The chemical problem at this site on bacterial inositol monophosphatase was how to cover a broad hydrophobic surface, formed by strands and adjoining helices, while accommodating the charged and polar groups around it. Burying nonpolar side chains is generally favorable, but only if the shapes fit and polar groups stripped of water find new partners.

Target sequence: MVIRAGDAAMQRFREGVIPDKKPDRSPVTAADREVERTIRDYVLSEYPHAEFFGEETGTHGNNPDLRFVVDPIDGTRAFVRGLPTWSVLLGIEAAGVPVVGIAYMPACGDFFSAVQGHGATHNGRRVRVSKVGPLADATVTHGCLQQFTESGLAAALVRLADTTDSARGFPDFDGYRQVLLGRSDAMVDPGVKPYDICAAAVLIREAGGRLTSIEGEETIYGGSAIASNGVIHDELVAALRATPQK

Starting minibinder, 68 residues: GDEELLRELREELEEFDPEKFSVEDLIFLFIRSIARLAKRMGGPIDVPVIIRAARIIIDFFEEKMRRR

Predicted structure:
Amino acid sequence: MVIRAGDAAMQRFREGVIPDKKPDRSPVTAADREVERTIRDYVLSEYPHAEFFGEETGTHGNNPDLRFVVDPIDGTRAFVRGLPTWSVLLGIEAAGVPVVGIAYMPACGDFFSAVQGHGATHNGRRVRVSKVGPLADATVTHGCLQQFTESGLAAALVRLADTTDSARGFPDFDGYRQVLLGRSDAMVDPGVKPYDICAAAVLIREAGGRLTSIEGEETIYGGSAIASNGVIHDELVAALRATPQK
Amino acid sequence: GDEELLRELREELEEFDPEKFSVEDLIFLFIRSIARLAKRMGGPIDVPVIIRAARIIIDFFEEKMRRR
Repeated sequence: MVIRAGDAAMQRFREGVIPDKKPDRSPVTAADREVERTIRDYVLSEYPHAEFFGEETGTHGNNPDLRFVVDPIDGTRAFVRGLPTWSVLLGIEAAGVPVVGIAYMPACGDFFSAVQGHGATHNGRRVRVSKVGPLADATVTHGCLQQFTESGLAAALVRLADTTDSARGFPDFDGYRQVLLGRSDAMVDPGVKPYDICAAAVLIREAGGRLTSIEGEETIYGGSAIASNGVIHDELVAALRATPQK
Repeated sequence: GDEELLRELREELEEFDPEKFSVEDLIFLFIRSIARLAKRMGGPIDVPVIIRAARIIIDFFEEKMRRR
């Protein structure tokens, strides 16, 4: 009984009490880790040559044939505060390429899925990114402010304000959800692990968008992400890049 | 061949009773089905077959979710 994380997490979420002080994330993080480990052990018992990548067990292997990229509770900070934006994320890489993406947001009732070459769906219905351009007309969602400063990207955050029509902070997968639904034209996420964005990489691509690192490299292993409608992507990469003086 | 692997996958999916499983159980069944398929390949991963299998599993899940 290895995939009960969403049900158990949802029960705890519904039973939440308004906090008098900063909530403790330790029990949620511990449960997340145990579910992740249980899934890992099952996968490897069935196919020992697979790789499993998650917060506790991940490897960044060379040329893996099949890698399961799992985040059983993405957005634990949101979860303990009673925000509905946390998610269960599954990505599958085959021969080094992300080919399957699944994101489930139990508190929101949102199920996203994509397979390479077959498009993206939301609750069984096809979804596509927006077609808004240029960048100056764009609505952009962005990740955690602390991650911008910790990654040395405070200037990039200012450039979002200077180059777009609107920029708003959206937590965790929720920023990517808005891009997938065409409500946001891009998501800028300055500090990510592969398990945060593997599902999004497939979903965004199959919805007609692009996902790269902030530097513009098509990878989920770059430590950052820009997911966009594609129309504004190169402009956004250029706007966020530190440009040397000539 | 490939068609035999995909046929076995469809048979395994039909054995599940979606009325007894949560959405999270369906995600686990997805992972299990792909891992088992990969095991049955016996050799190098055939990426096109993985993609076809994933499509079959997603179609199955989406049909069952519409009924809930």

Nothing here was measured: the structures were computed, and each edit's effect was inferred from the predicted interface.

In the starting model, binder helix 2 laid I27, F30, I31 and I34 across a patch that included target F68, L90 and I92, while helix 3 ran past target S113 and V115. Each mutant was made from the baseline, meaning the best design so far, and compared with it.

## Mutant 1: E19S

E19S was predicted to be tolerated, and the starting design remained the baseline. Neither glutamate nor serine at this binder loop position made lasting contact with the target, so removing the charge presumably had little to disturb.

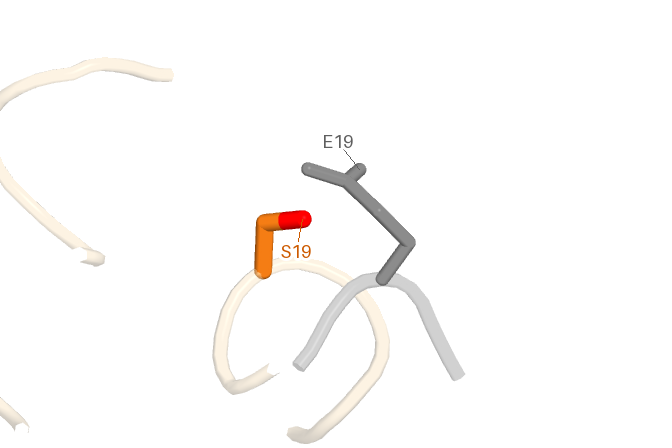
E19S, with the old side chain gray and the new one orange; target residues, blue in other close-ups, are too distant to appear. These views use one predicted model apiece and draw its polar contacts as dashes; a bond that most other predictions lack is treated as absent in the text.

## Mutant 2: I31K/R36N

I31K/R36N came out behind in the prediction and was dropped. On helix 2, I31 had nestled among target I39, F68 and L90. Lysine kept only F68 of these and formed a salt bridge with target E56, while N36 lost arginine's bridge to target E46. The whole binder shifted. A charge in a hydrophobic patch seemed the likelier problem, though neither edit was tested alone.

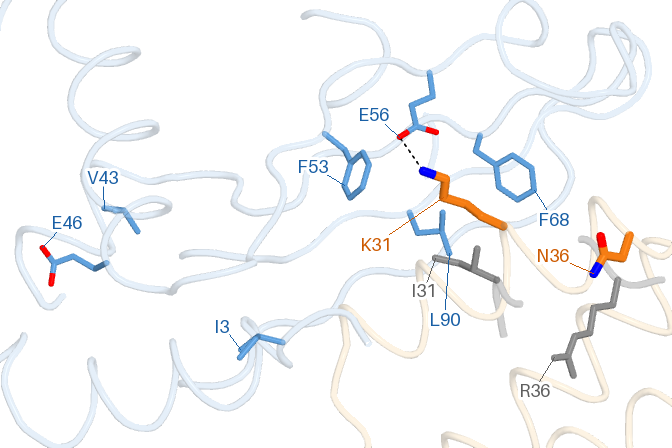
I31K/R36N with target E46, E56, F68 and L90.

## Mutant 3: L29W

L29W left the prediction essentially unchanged and was not kept. Although it lay on helix 2, this position engaged the target with neither side chain, so the large ring apparently added no useful interface.

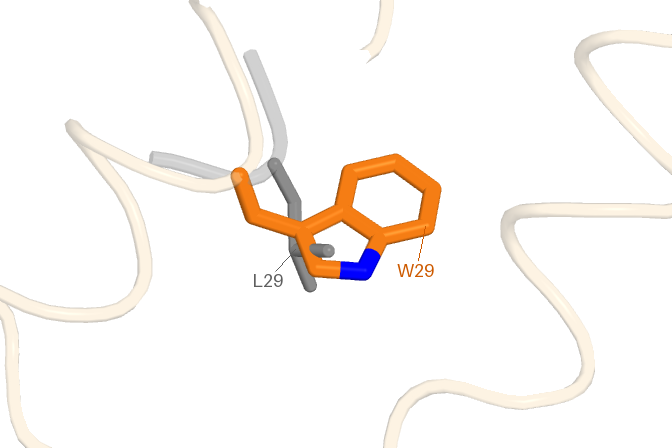
L29W, with no target residue near enough to draw.

## Mutant 4: F28Q/R32E

F28Q/R32E came out level with the baseline, which stayed in place. On helix 2, F28 had touched target V2 and Y42, whereas glutamine lay against target I39. Binder position 32 still met target Y42 after the charge reversal, suggesting that this contact did not need a positive charge.

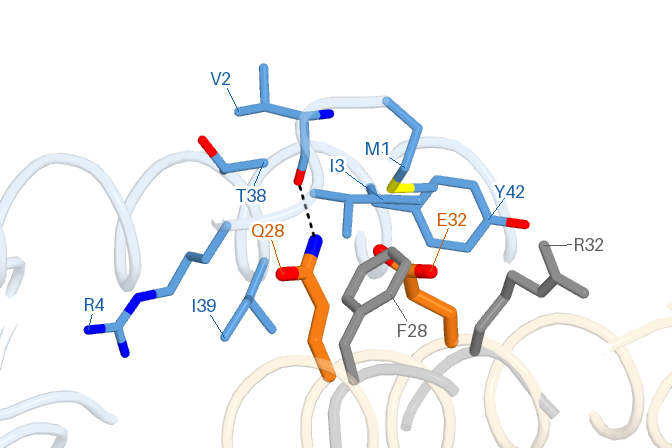
F28Q/R32E with target V2, I39 and Y42.

## Mutant 5: E24R/M65L

E24R/M65L gave neither a predicted gain nor a loss and was set aside. E24 on helix 2 had rested against target G6 and Y104, close to the like charge of target D7. Arginine removed that possible repulsion but found no stable partner, so the effects may have cancelled. On helix 3, L65 only grazed target F111, where methionine had made no consistent contact.

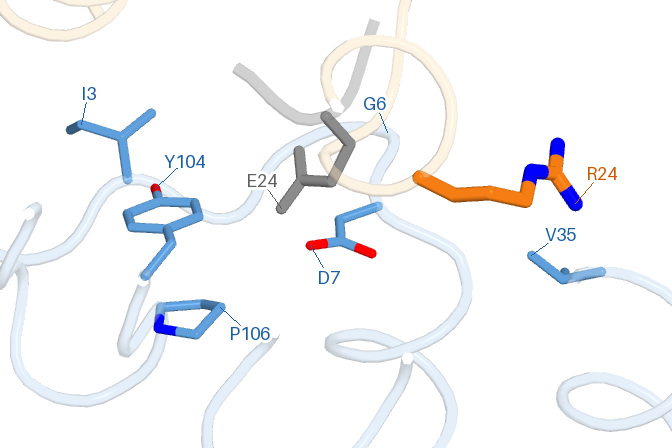
E24R with target G6, D7 and Y104.

## Mutant 6: I27W/R36M

I27W/R36M was predicted to be damaging and was rejected. At binder position 27, tryptophan exchanged contact with target L90 for V88, Y104 and F111. Further along helix 2, M36 stayed beside target E46 but could not form the salt bridge. A poorly fitting ring, the missing charge pair or both could have been responsible.

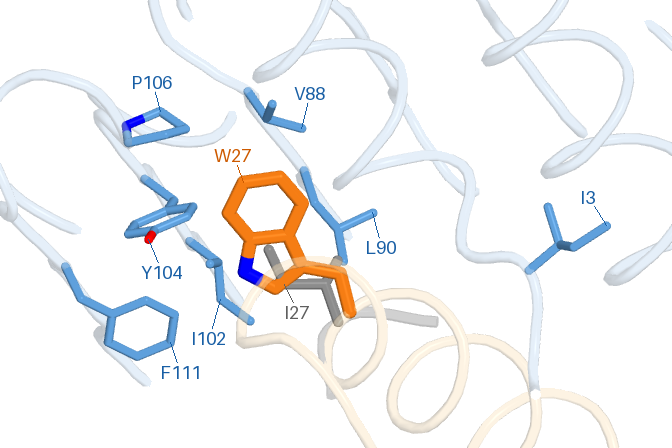
I27W with target V88, L90, Y104 and F111.

## Mutant 7: F30W/E62V

F30W/E62V was expected to reduce affinity, so the baseline stood. Tryptophan on helix 2 retained the contacts with target I92, V100 and I102 and added L90. On helix 3, valine touched target G124 but gave up glutamate's hydrogen bonds to target S113 and T121. Those bonds may have been worth more than the added nonpolar contact, or the larger ring may have crowded its site.

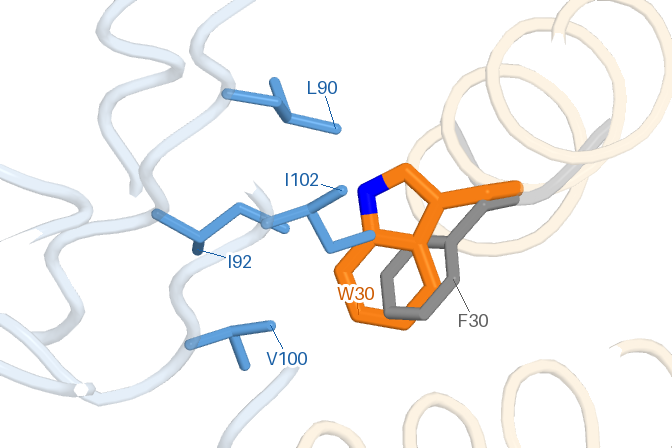
F30W with target L90, I92, V100 and I102.

## Mutant 8: F28E

F28E was neutral in the prediction and went no further. Glutamate replaced the ring's contacts with target V2 and Y42 by leaning on target M1 and hydrogen bonding to its backbone. Together with the earlier glutamine, this suggested that binder position 28 could accommodate polar side chains.

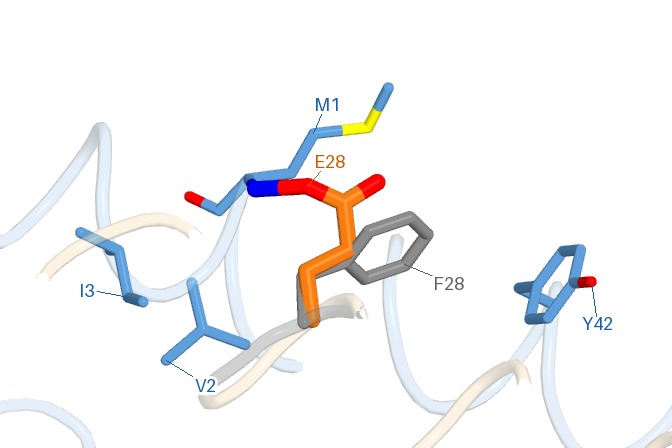
F28E with target M1, V2 and Y42.

## Mutant 9: V23I

V23I was predicted to be tolerated, without displacing the baseline. Both side chains, near the start of helix 2, sat against target Y104 and F111. The extra carbon reached no new partner, so valine was probably already large enough.

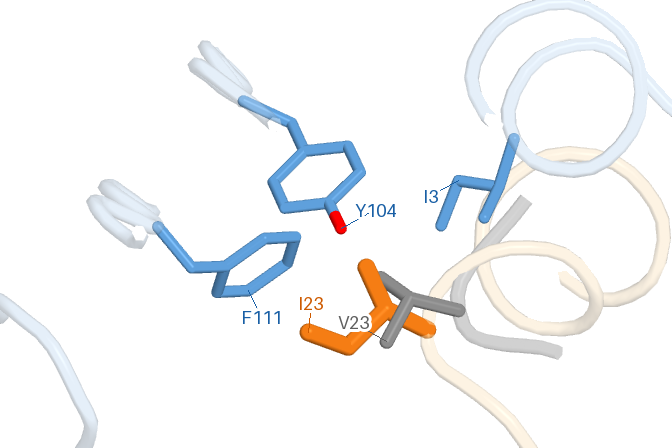
V23I with target I3, Y104 and F111.

## Mutant 10: S22H/K39E

S22H/K39E made no appreciable difference to the prediction and was not adopted. In the binder loop, serine had only brushed target I3 and D7, while histidine hydrogen bonded to D7. On helix 2, position 39 moved from target E46 to Y47, plausibly to keep like charges apart. The new hydrogen bond brought no net benefit in this combination.

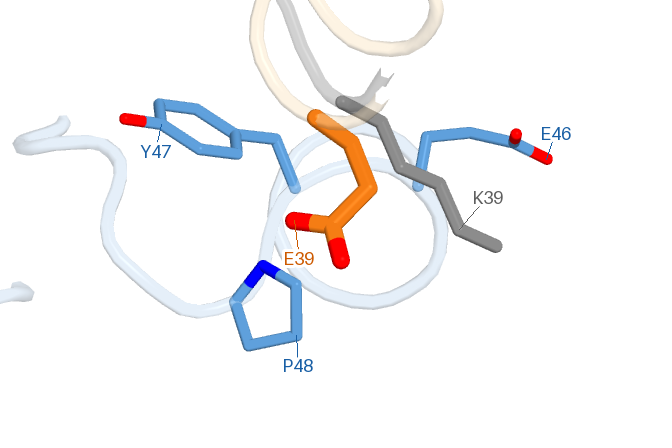
K39E with target E46, Y47 and P48.

## Mutant 11: R36G/A38R

R36G/A38R came out even in the prediction, leaving the baseline unchanged. Glycine surrendered the salt bridge to target E46. Nearby on helix 2, R38 traded alanine's contact with target Y47 for H49, L66 and a salt bridge to D65. One charge pair may have compensated for the other, or neither may have mattered much.

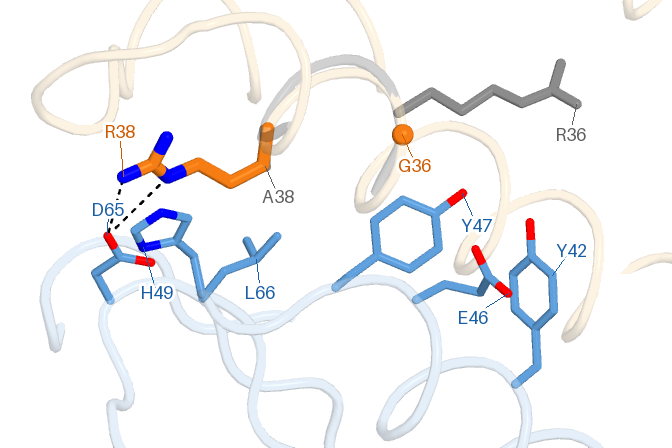
R36G/A38R with target E46, Y47, H49, D65 and L66.

## Mutant 12: I31V/I51M

I31V/I51M was predicted to be tolerated but was not retained. Valine on helix 2 kept target I39 and F68 and met V43 instead of L90. Methionine on helix 3 preserved the contacts with target V99, V115 and Q116. Unlike the earlier lysine, valine kept binder position 31 nonpolar, which may explain the milder result.

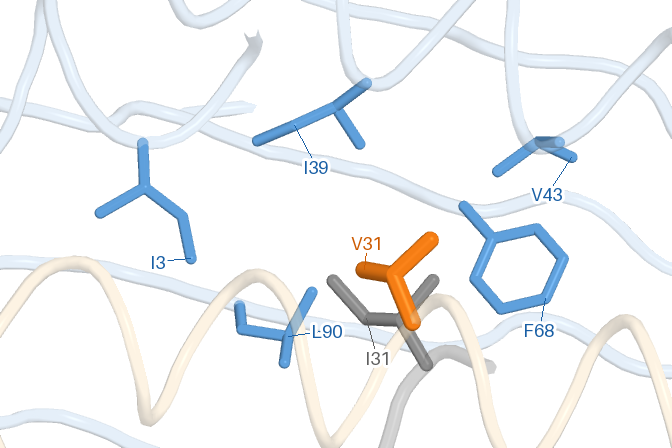
I31V with target I39, V43, F68 and L90.

## Mutant 13: I50L/I51L

I50L/I51L came out ahead in the prediction and became the baseline. On helix 3, I50 had skimmed target A94, and leucine lightly reached target L66 as well. L51 retained target V99, V115 and Q116. These similar contacts did not explain the gain. Leucine generally suits a helix better than beta-branched isoleucine, which offered a possible reason, but the edits' contributions could not be separated.

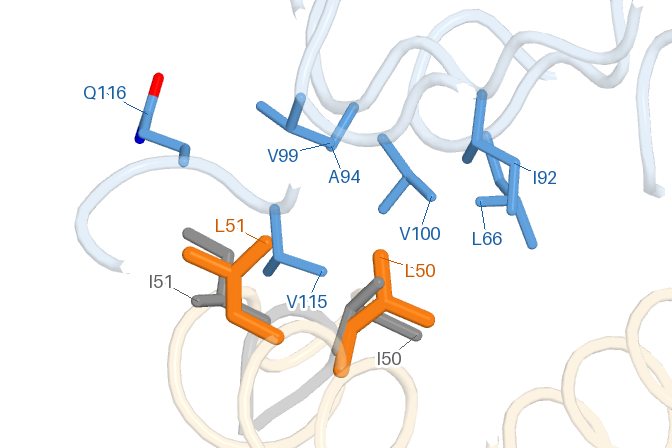
I50L/I51L with target L66, A94, V99, V115 and Q116.

## Mutant 14: M65I

M65I was expected to enhance affinity and was carried forward with both leucines. In the baseline, M65 on helix 3 now lay against target F111, and isoleucine did likewise. Its less flexible side chain may have fitted the ring at a lower entropic cost. Changes elsewhere clouded the explanation: binder K20 gained a backbone hydrogen bond to target R4, while binder D25 lost its salt bridge to that residue.

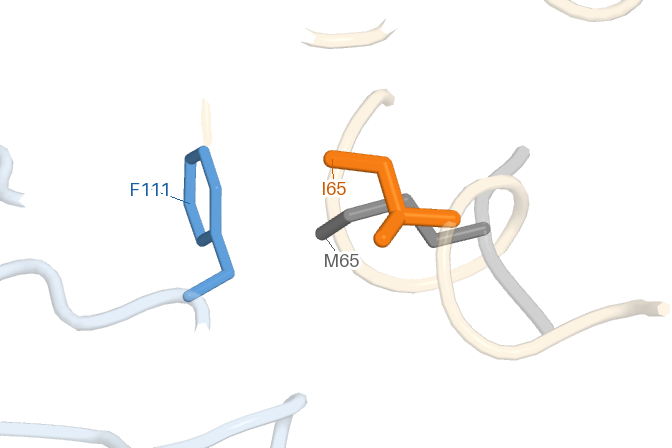
M65I with target F111.

## Mutant 15: L26V

L26V produced a predicted loss and was discarded. Leucine had made no persistent target contact and valine scarcely reached target F111, so direct contacts explained little. Valine may have weakened helix 2 or its seating within the binder. Consistent with an indirect effect, binder V23 lost target F111, and binder E24 lost target Y104 and P106.

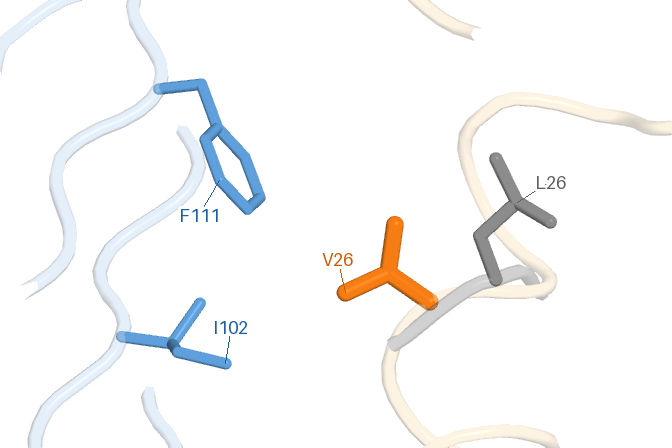
L26V with target I102 and F111.

## Mutant 16: S22T/I27L

S22T/I27L fell behind in the prediction and was not kept. In this baseline, binder I27 was surrounded by target V88, L90, I102, Y104 and F111. Leucine instead met target I39, P72 and V88 as the binder moved. In the loop, T22 touched target D7 without serine's hydrogen bond. As with tryptophan, isoleucine's shape may have been hard to replace, although both substitutions came with another edit.

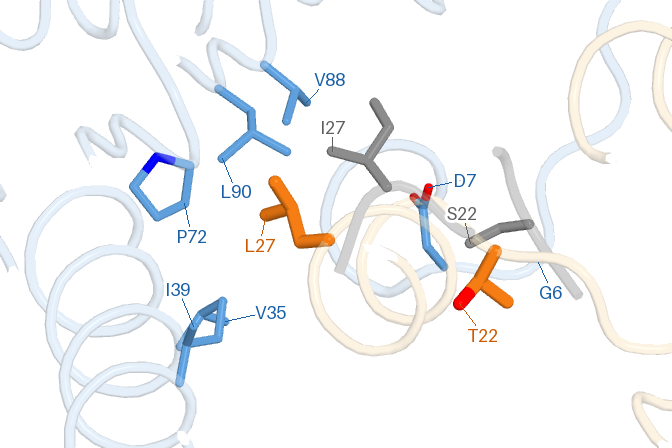
S22T/I27L with target D7, I39, P72, V88 and L90.

## What the predictions favored

The best design overall was I50L/I51L/M65I, which came out ahead of the start and had a confidently predicted interface.

Final sequence: GDEELLRELREELEEFDPEKFSVEDLIFLFIRSIARLAKRMGGPIDVPVLLRAARIIIDFFEEKIRRR

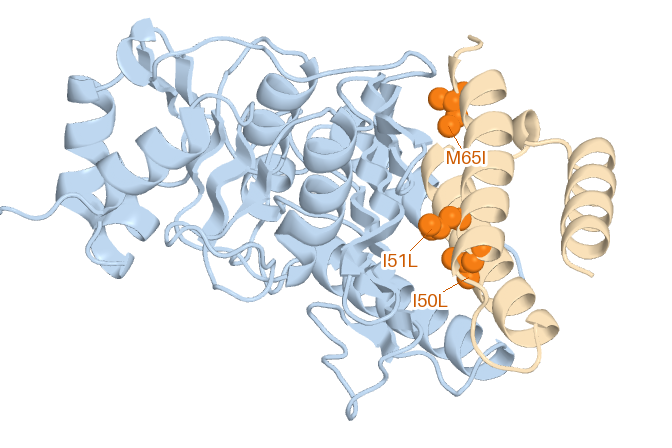
The final complex, with the target pale blue, the binder pale orange and the I50L/I51L/M65I side chains as orange spheres.

The predictions favored a hydrophobic face on binder helix 2, with I27, F30, I31 and I34 covering target F68, L90, I92 and I102, and valine or isoleucine at position 23 beside target Y104 and F111. On helix 3, they favored the leucine pair at positions 50 and 51 and isoleucine at 65 against target F111. Binder E62 supplied hydrogen bonds to target S113 and T121 and looked worth preserving, as did binder L26 despite its lack of direct contact. Binder positions 19, 28 and 29 were more permissive.

The changes to avoid were valine at binder position 26 and, less certainly because they came in paired edits, a charge at 31, tryptophan at 27 or 30, leucine at 27 and a nonpolar residue at 62. Overall, the predictions favored keeping the shape of the central hydrophobic face and refining the aliphatic side chains on the helix beside it.